Interviewer: The target is a ferritin-like domain-containing protein from the Cyanobacteriota/Melainabacteria group: MTEAVISVLNSLLMEEMTAAEAYRQVVQRQPNLDIKAELEELHIAHSKRAQKLKKRLRELAGKPVERLSRRPPLDFIFNGAADDISSRILMFFENIENGVLALYESSLSDLDNLSLSLVQTDLLPEQDVTHNVVYTLKSAMVSLAKSA

The starting design is a nanobody: DVQLVESGGGSVQAGGSLRLSCAASGKTKGIHTMGWFRQAPGKEREGVAAGITVSGNTYYADSVKGRFTVSLDNAENTVYLQMNSLKPEDTALYYCAASRGLNHWWGYEEQWDYWGQGTQVTVSS

Backbone model:
């Protein structure tokens, strides 16, 4: 039913907007991180997926969610020791990426044909890419720490 | 539009076990995070454990890690808290909480959308 599809798409949109905002805030608060460029690319990727979800919601005559229901409370990342802040950042974002990926996968059975096509051919492959970027960065950070 | 009902509280001697459950009813589609808080007399309410259904991620307060296990039954919209090796300091009113979507900030009370009324757990020495 169209109302149920709109609800699922808005759930995905909320999570993409939340992820995008979390990346934006981390870059803003730690502009000298070695991984800054990668975090900026991840922010852009989530923002682009949010735009595609908004477009599909409008095609269904749904109202895209406009504001985050909760703001990421990132202070705990920055209140720890400075020498492991990048590791804490990447562990946090890996959890976010795992959740967004799982939500896309669990949503497939609830979508109409056109929304399913958008997710399967575009959004989910792009989410797999962002998930893998974070995993790779985290693995590189762990290897570097062990070498030091 | 979502109701949470806790059960399984009670009194037990130190070293014992209890299993709490919390069933969600109403408009539960989109509830993907459920968890447990507790409040001892004269103390602030604190996060105990939480789980995200779609990813399987679980989170625990340091004070309960290794003793408590959270589990989720998506088909029944139910979260469980298995409490083993109970101590007198675990005595508290235990609250179920739920969020729409993914709540990775589980220990922050303001991040939760729905709350139960609580179930009392009393651990005597």
């Amino acid at each position: 039913m169209t109302e149920a599809v709109i609800s699922v798409l808005n759930s995905l949109l909320m999570e993409e907007m939340t992820a995008a905002e979390a990346y934006r805030q981390v870059v803003q608060r730690q502009p000298n991180l070695d991984i800054k460029a990668e975090l900026e690319e991840l922010h852009i990727a989530h923002s682009k997926r949010a735009q595609k979800l908004k477009k599909r919601l409008r095609e269904l005559a749904g109202k895209p969610v406009e504001r985050l229901s909760r703001r990421p409370p990132l202070d705990f990342i920055f209140n720890g020791a400075a020498d492991d802040i990048s590791s804490r950042i990447l562990m946090f974002f890996e959890n976010i990426e795992n959740g967004v990926l799982a939500l896309y996968e669990s949503s497939l059975s609830d979508l109409d044909n056109l929304s399913l096509s958008l997710v399967q051919t575009d959004l989910l492959p792009e989410q797999d890419v962002t998930h893998n970027v974070v995993y790779t960065l985290k693995s590189a950070m762990v290897s570097l720490a062990k070498s030091a | 539009d979502v109701q949470l009902v806790e059960s399984g509280g009670g009194s037990v001697q130190a070293g014992g076990s209890l299993r709490l459950s919390c069933a969600a009813s109403g408009k539960t589609k989109g509830i993907h995070t459920m968890g447990w808080f507790r409040q001892a007399p004269g103390k602030e309410r604190e996060g105990v454990a939480a789980g995200i259904t779609v990813s399987g991620n679980t989170y625990y307060a340091d004070s309960v890690k290794g003793r408590f296990t959270v589990s989720l039954d998506n088909a029944e919209n139910t979260v469980y808290l298995q409490m083993n090796s109970l101590k007198p300091e675990d005595t508290a009113l235990y609250y179920c909480a739920a969020s729409r979507g993914l709540n990775h900030w589980w220990g922050y009370e303001e991040q939760w959308d729905y709350w139960g009324q609580g179930t009392q757990v009393t651990v005597s020495s």

All structures and outcomes here are computed predictions, plausible but unconfirmed by measurement.

With each chain numbered sequentially, what do Y108->N and Q111->G in the binder's CDR3 do?

Designer: They are disfavored by the calculation, so the start remains the working design. Y108 rests against target P73 and F76, while Q111 lies against target R70 and makes a backbone hydrogen bond to it. The mutant has no reliable pose, but both replacements are smaller and probably leave that surface less covered.

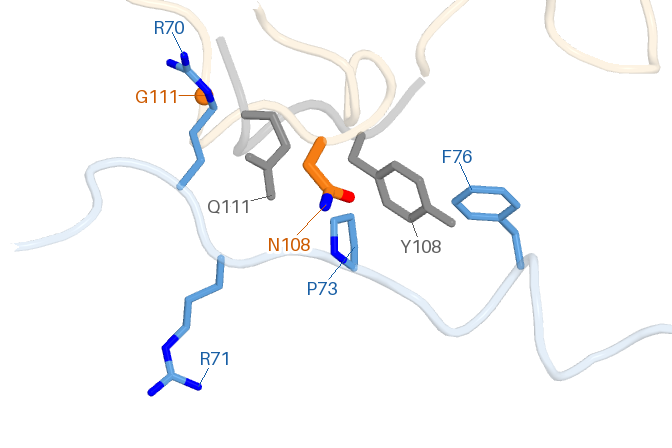
Binder Y108->N and Q111->G near target R70, P73 and F76, with old side chains gray, new ones orange and target residues blue. The close-ups each come from a single predicted structure, whose polar contacts are dashed; the description keeps to bonds found in a majority of the models.

Interviewer: What about Y59->H in CDR2 with G101->K in CDR3?

Designer: The modelled interaction gets weaker, and neither is kept. Y59 only grazes target N95, as G101 does target E15. Lysine might seem a good partner for glutamate, but the loop may need glycine's small size or flexibility. Without a dependable pose, that remains a guess.

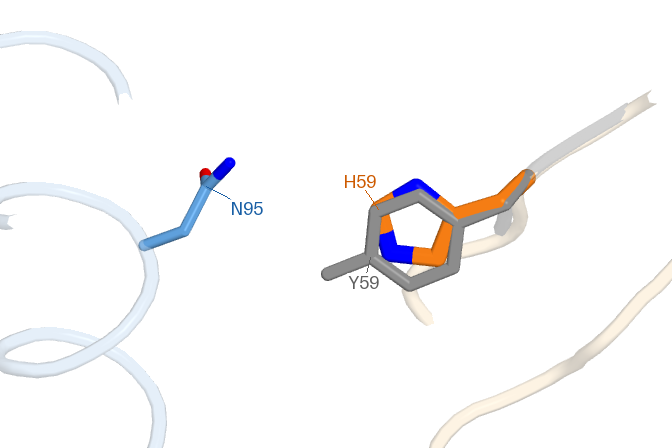
Binder Y59->H beside target N95, with the mutant overlaid on the earlier design's pose.

Interviewer: How do V54->T in CDR2 and L102->Y in CDR3 fare?

Designer: This mutant underperforms in silico and is dropped. V54 sits against target A102. L102 fits against target E15, G99 and V100, with its backbone hydrogen-bonded to E15. The new arrangement is uncertain, but threonine adds polarity at a nonpolar contact, and tyrosine may be too bulky against these helices.

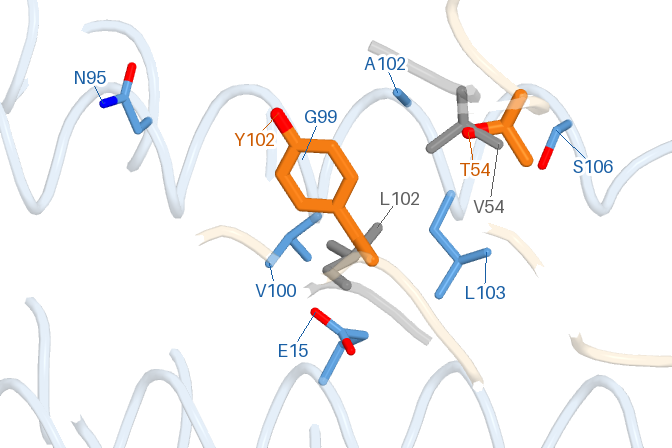
Binder L102->Y and V54->T among target E15, G99, V100 and A102.

Interviewer: And L102->Q together with Q111->W?

Designer: Predicted binding is about the same, so the working design stands. Q102 stays against target E15 and G99, hydrogen-bonding to E15 and the G99 backbone. W111 spreads over target R70, R71, P72 and P73. Binder E110 gains a backbone hydrogen bond to R70, but positions 100 and 111 lose theirs, and binder H32 loses target L103. The gains and losses may simply cancel.

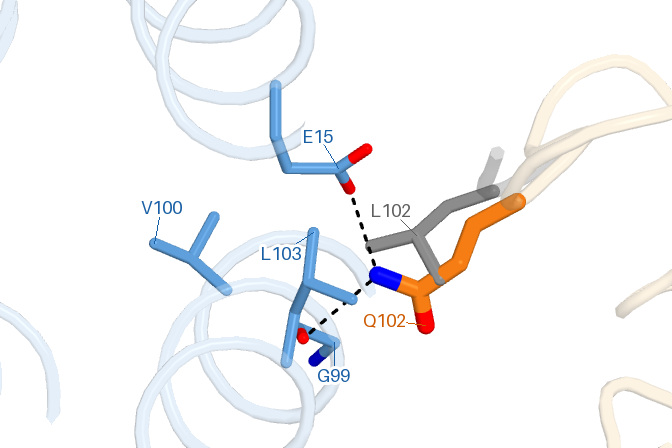
Binder L102->Q with target E15, G99, V100 and L103.

Interviewer: What happens with V54->F and, in CDR3, W105->L?

Designer: They are predicted to impair binding and are discarded. W105 spans target T18, R70, P72, P73 and F92, bridging helices and a loop. Leucine probably cannot cover that much, while phenylalanine at 54 may crowd target A102. The mutant cannot be placed with confidence, so either could be responsible.

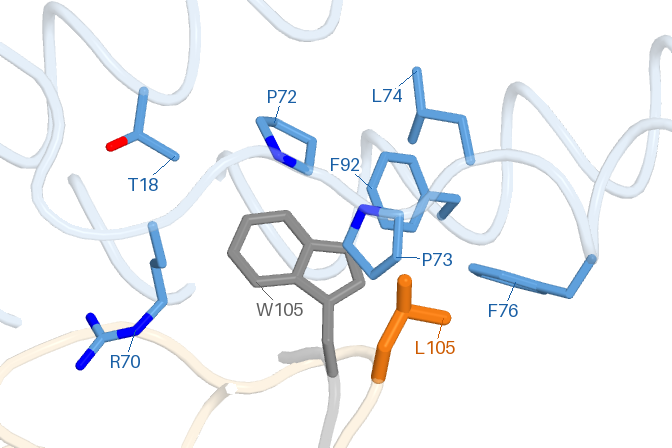
Binder W105->L superimposed on the earlier pose, near target T18, P72, P73 and F92.

Interviewer: What comes of H104->Y and E109->P, both in CDR3?

Designer: The modelled interaction gets stronger, and both enter the working design. H104 lies against target I96, whereas Y104 reaches N95 as well. Binder Q111 picks up target P73, although binder L102 loses target V100. Position 109 has no lasting target contact before or after. The larger ring may cover the helix better, and proline may stiffen CDR3, but their contributions cannot be separated.

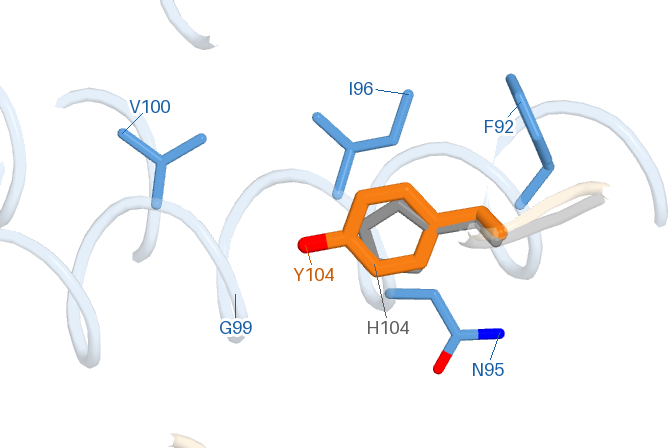
Binder H104->Y alongside target F92, N95, I96 and G99.

Interviewer: How about L102->R with W105->E?

Designer: The calculation strongly disfavors them, and they are left behind. In the working design, L102 meets target E15 and G99, and W105 covers target T18, P72, P73 and F92. No trustworthy pose emerges. Burying a charge in the tryptophan's largely nonpolar site is probably costly, whatever attraction arginine has for E15.

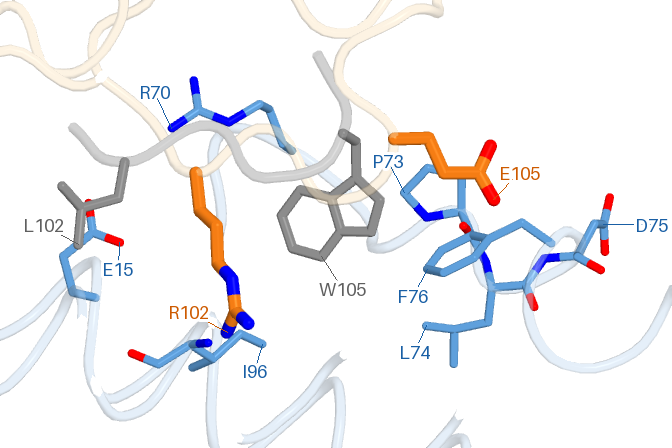
Binder L102->R and W105->E overlaid on the earlier pose, near target E15, R70, P73 and F76.

Interviewer: What do G101->N, Y104->W and Y108->Q do together?

Designer: They are predicted to impair binding greatly, so none is retained. The glycine beside target E15 gains a side chain, the ring against target N95 and I96 grows, and the ring against target P73 disappears. Crowding and lost nonpolar contact are both plausible, though the mutant's placement is too uncertain to tell.

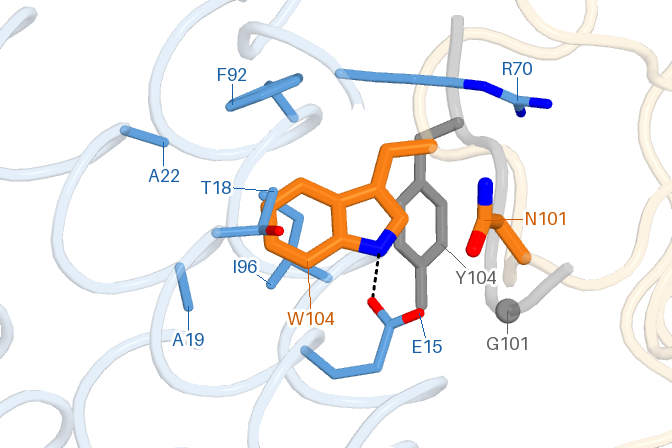
Binder Y104->W and G101->N with target E15, T18, F92 and I96.

Interviewer: And Y59->E with S99->V and G101->S in CDR3?

Designer: The mutant underperforms badly in silico and is set aside. The original residues only brush target N95, R70 and E15, respectively, and no reliable new pose appears, so contacts do not explain the loss. Every mutant replacing G101 fares worse, which hints at a role in loop shape, though each carries other mutations.

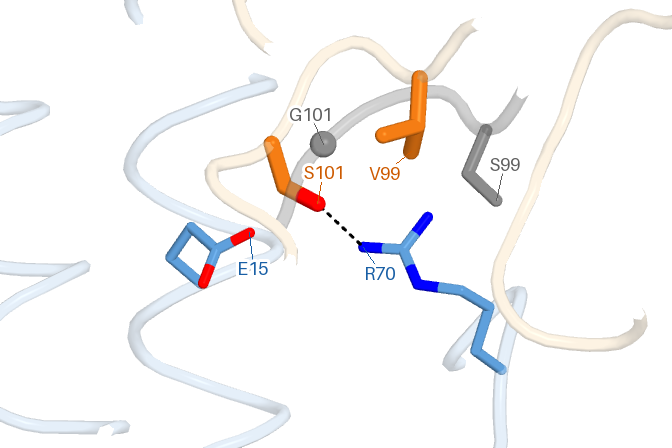
Binder G101->S and S99->V near target E15 and R70.

Interviewer: What about L102->Q, N103->E and W105->L, all in CDR3?

Designer: The modelled interaction gets much weaker, leaving the working design unchanged. The new contacts are unclear. N103 only skims target R70, and glutamine at 102 is tolerated alongside Q111->W. Suspicion therefore falls on losing the broad tryptophan ring against target P72, P73 and F92, although this mutant does not isolate it.

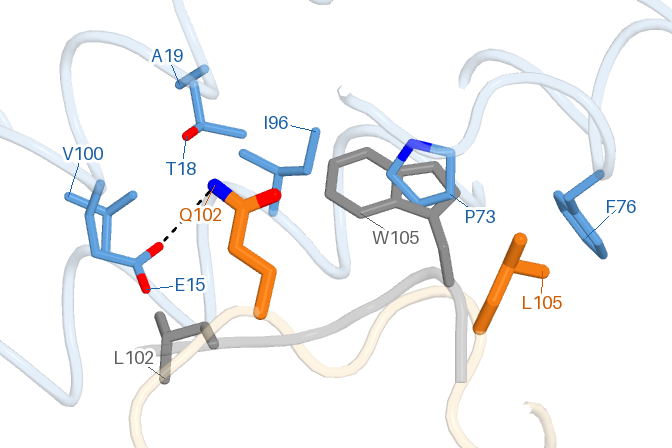
Binder W105->L and L102->Q among target E15, T18, P73 and F76.

Interviewer: How does W105->F do with Y108->K?

Designer: The pair is heavily disfavored by the calculation and goes no further. Both original rings lean on target P73, and the mutant has no convincing pose. Flat aromatic faces suit proline rings. Phenylalanine retains such a face but is smaller than tryptophan, while lysine offers none, so both may weaken this patch.

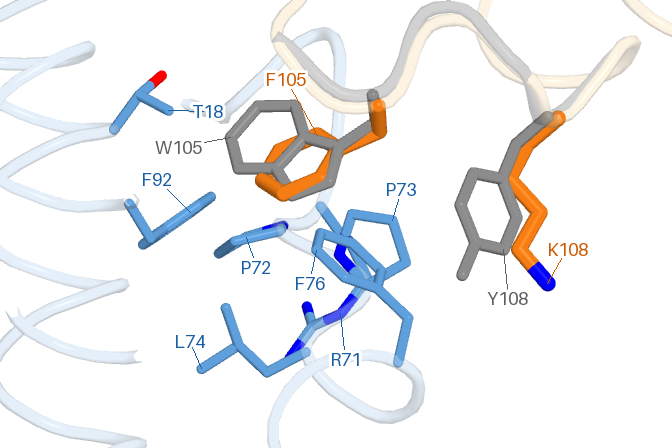
Binder W105->F and Y108->K around target P72, P73, F76 and F92.

Interviewer: What is the effect of V54->L with D113->E in CDR3?

Designer: They are predicted to impair binding, so both are dropped. V54 touches target A102, and D113 forms a salt bridge with target R70. Each mutation preserves the chemistry while adding a carbon. The resulting geometry is unresolved, but side-chain length may matter at one or both sites.

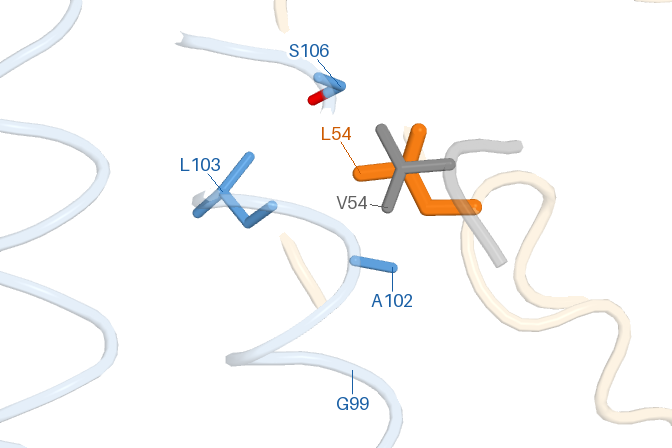
Binder V54->L beside target G99, A102, L103 and S106.

Interviewer: And L102->V with D113->S?

Designer: This mutant underperforms by a wide margin in silico and is not kept. Serine lacks the charge for the salt bridge to target R70, and valine is shorter than the leucine that reaches target E15 and G99. With no credible pose, I can only infer that two separate anchors may suffer at once.

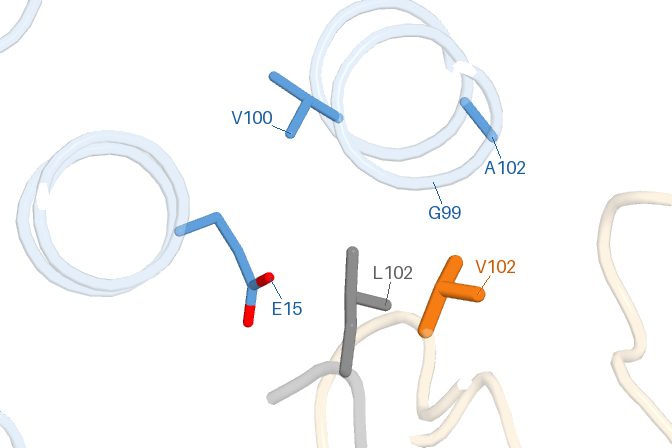
Binder L102->V near target E15, G99, V100 and A102.

Interviewer: What happens with S99->Y and Q111->W?

Designer: They are favored by the calculation, and both join the working design. Where Q111 meets only target P73, W111 covers R70, R71, P72 and P73. Position 99 still just grazes R70. Binder L102 gains target L103, binder Y104 gains target F92, and the backbone of binder E110 hydrogen-bonds to R70.

A broad ring plausibly suits this arginine and proline loop. Still, Q111->W gives no net gain in the earlier mutant with L102->Q, so the accompanying residues seem to matter.

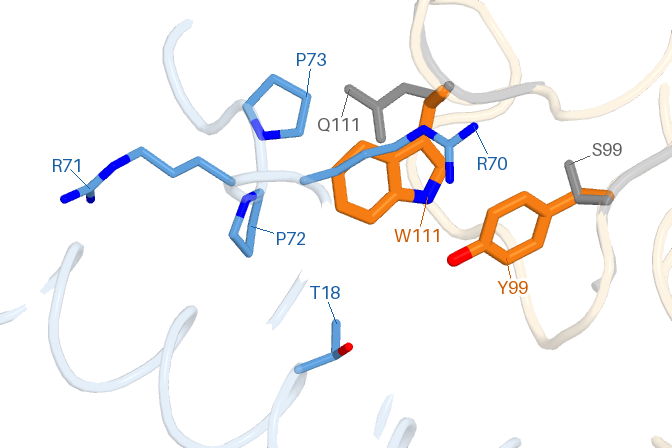
Binder Q111->W and S99->Y with target T18, R70, R71, P72 and P73.

Interviewer: What about S55->T in CDR2 with W111->Y?

Designer: They are predicted to improve binding and are carried forward. Y111 gives up target P72 but keeps R70, R71 and P73, adding a hydrogen bond to the R71 backbone. S55 lightly touches target A102, and T55 also brushes N98 and G99. Binder L102 loses target L103. Tyrosine may offer a useful mix of ring contact and polar bonding, though threonine could contribute too.

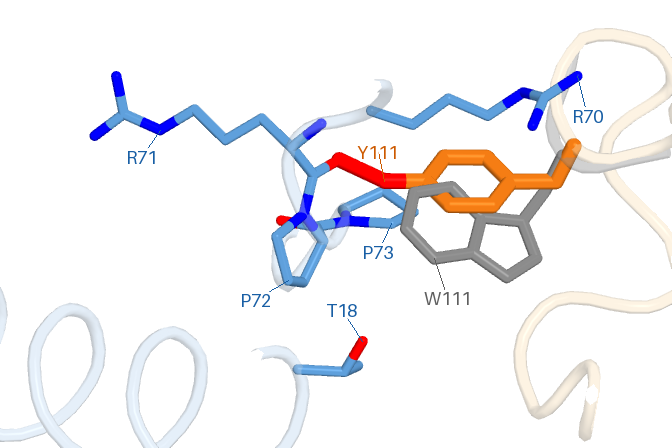
Binder W111->Y beside target R70, R71, P72 and P73.

Interviewer: How do H32->L in CDR1, I52->S in CDR2 and R100->N in CDR3 fare?

Designer: The mutant outperforms the working design in silico and replaces it. L32 keeps histidine's contact with target L103, which binder V54 now reaches too. Positions 52 and 100 have no persistent target contact in either form. Leucine may be a better nonpolar partner for L103, while the other mutations may adjust the loops indirectly.

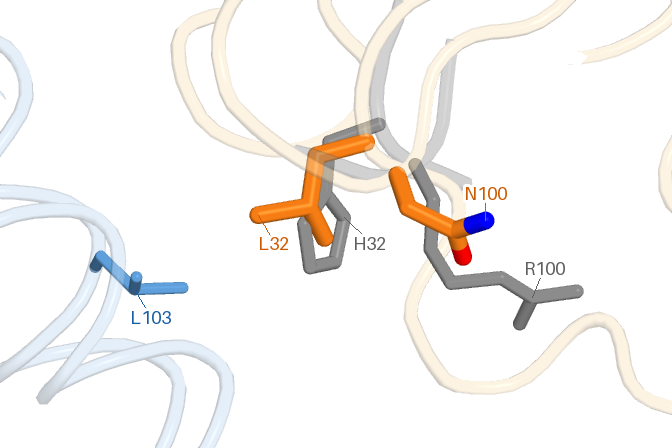
Binder H32->L and R100->N shown with target L103.

Interviewer: And K29->N in CDR1 with L102->N and W105->V?

Designer: The modelled interaction becomes far weaker, and none is adopted. K29 forms a salt bridge with target D110, and L102 lies against target E15 and G99. W105 here covers target T18, P72, P73, F76 and F92 and hydrogen-bonds to the P73 backbone. The mutant's pose is unreliable, but losing the charge and shrinking both nonpolar side chains probably undermines these contacts.

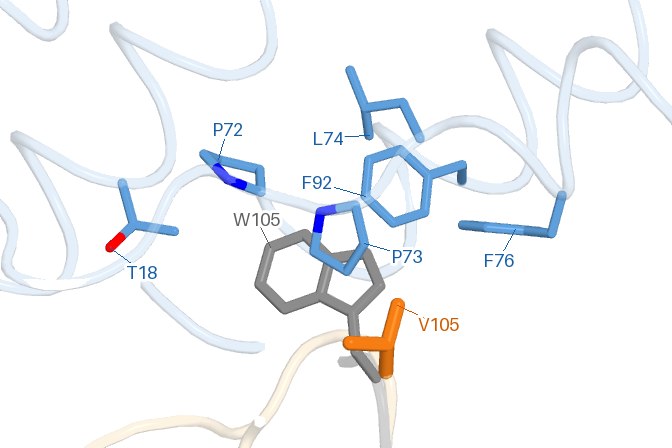
Binder W105->V laid over the earlier pose, near target T18, P73, F76 and F92.

Interviewer: Which design comes out best overall?

Designer: The one carrying H32->L, I52->S, S55->T, S99->Y, R100->N, H104->Y, E109->P and Q111->Y: DVQLVESGGGSVQAGGSLRLSCAASGKTKGILTMGWFRQAPGKEREGVAAGSTVTGNTYYADSVKGRFTVSLDNAENTVYLQMNSLKPEDTALYYCAAYNGLNYWWGYPEYWDYWGQGTQVTVSS

It far outperforms the start in silico, and its interface is predicted with confidence.

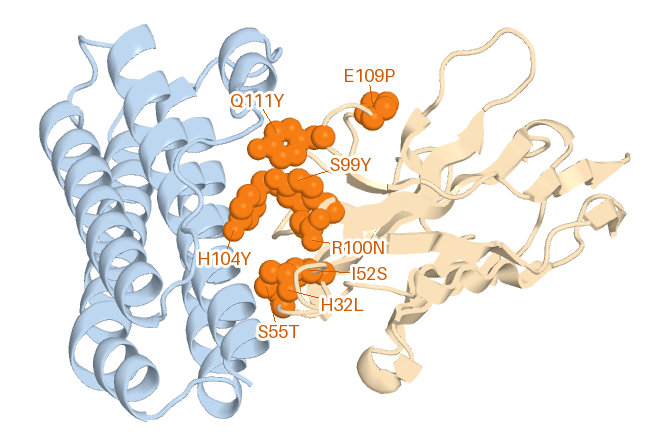
The whole final complex, with the target pale blue, the binder pale orange and side chains that differ from the start as orange spheres.

Interviewer: What does this target want from a binder?

Designer: The predictions favor an aromatic CDR3. Binder W105, Y108 and Y111 gather around target P73, while Y104 lies on target N95 and I96 and hydrogen-bonds to the I96 backbone. Target R70 is held by the charge of binder D113 and the backbones of E110 and W112, and binder K29 pairs with target D110.

Modest nonpolar side chains suit the helices: binder L32 and V54 at target L103, and binder L102 at target E15 and G99, where glutamine is tolerated in one combination.

Because the mutations come in groups, individual effects remain inferences. Even so, the predictions argue against shrinking or charging W105, removing the ring at 108, replacing G101, or altering V54 and the salt-bridging residues.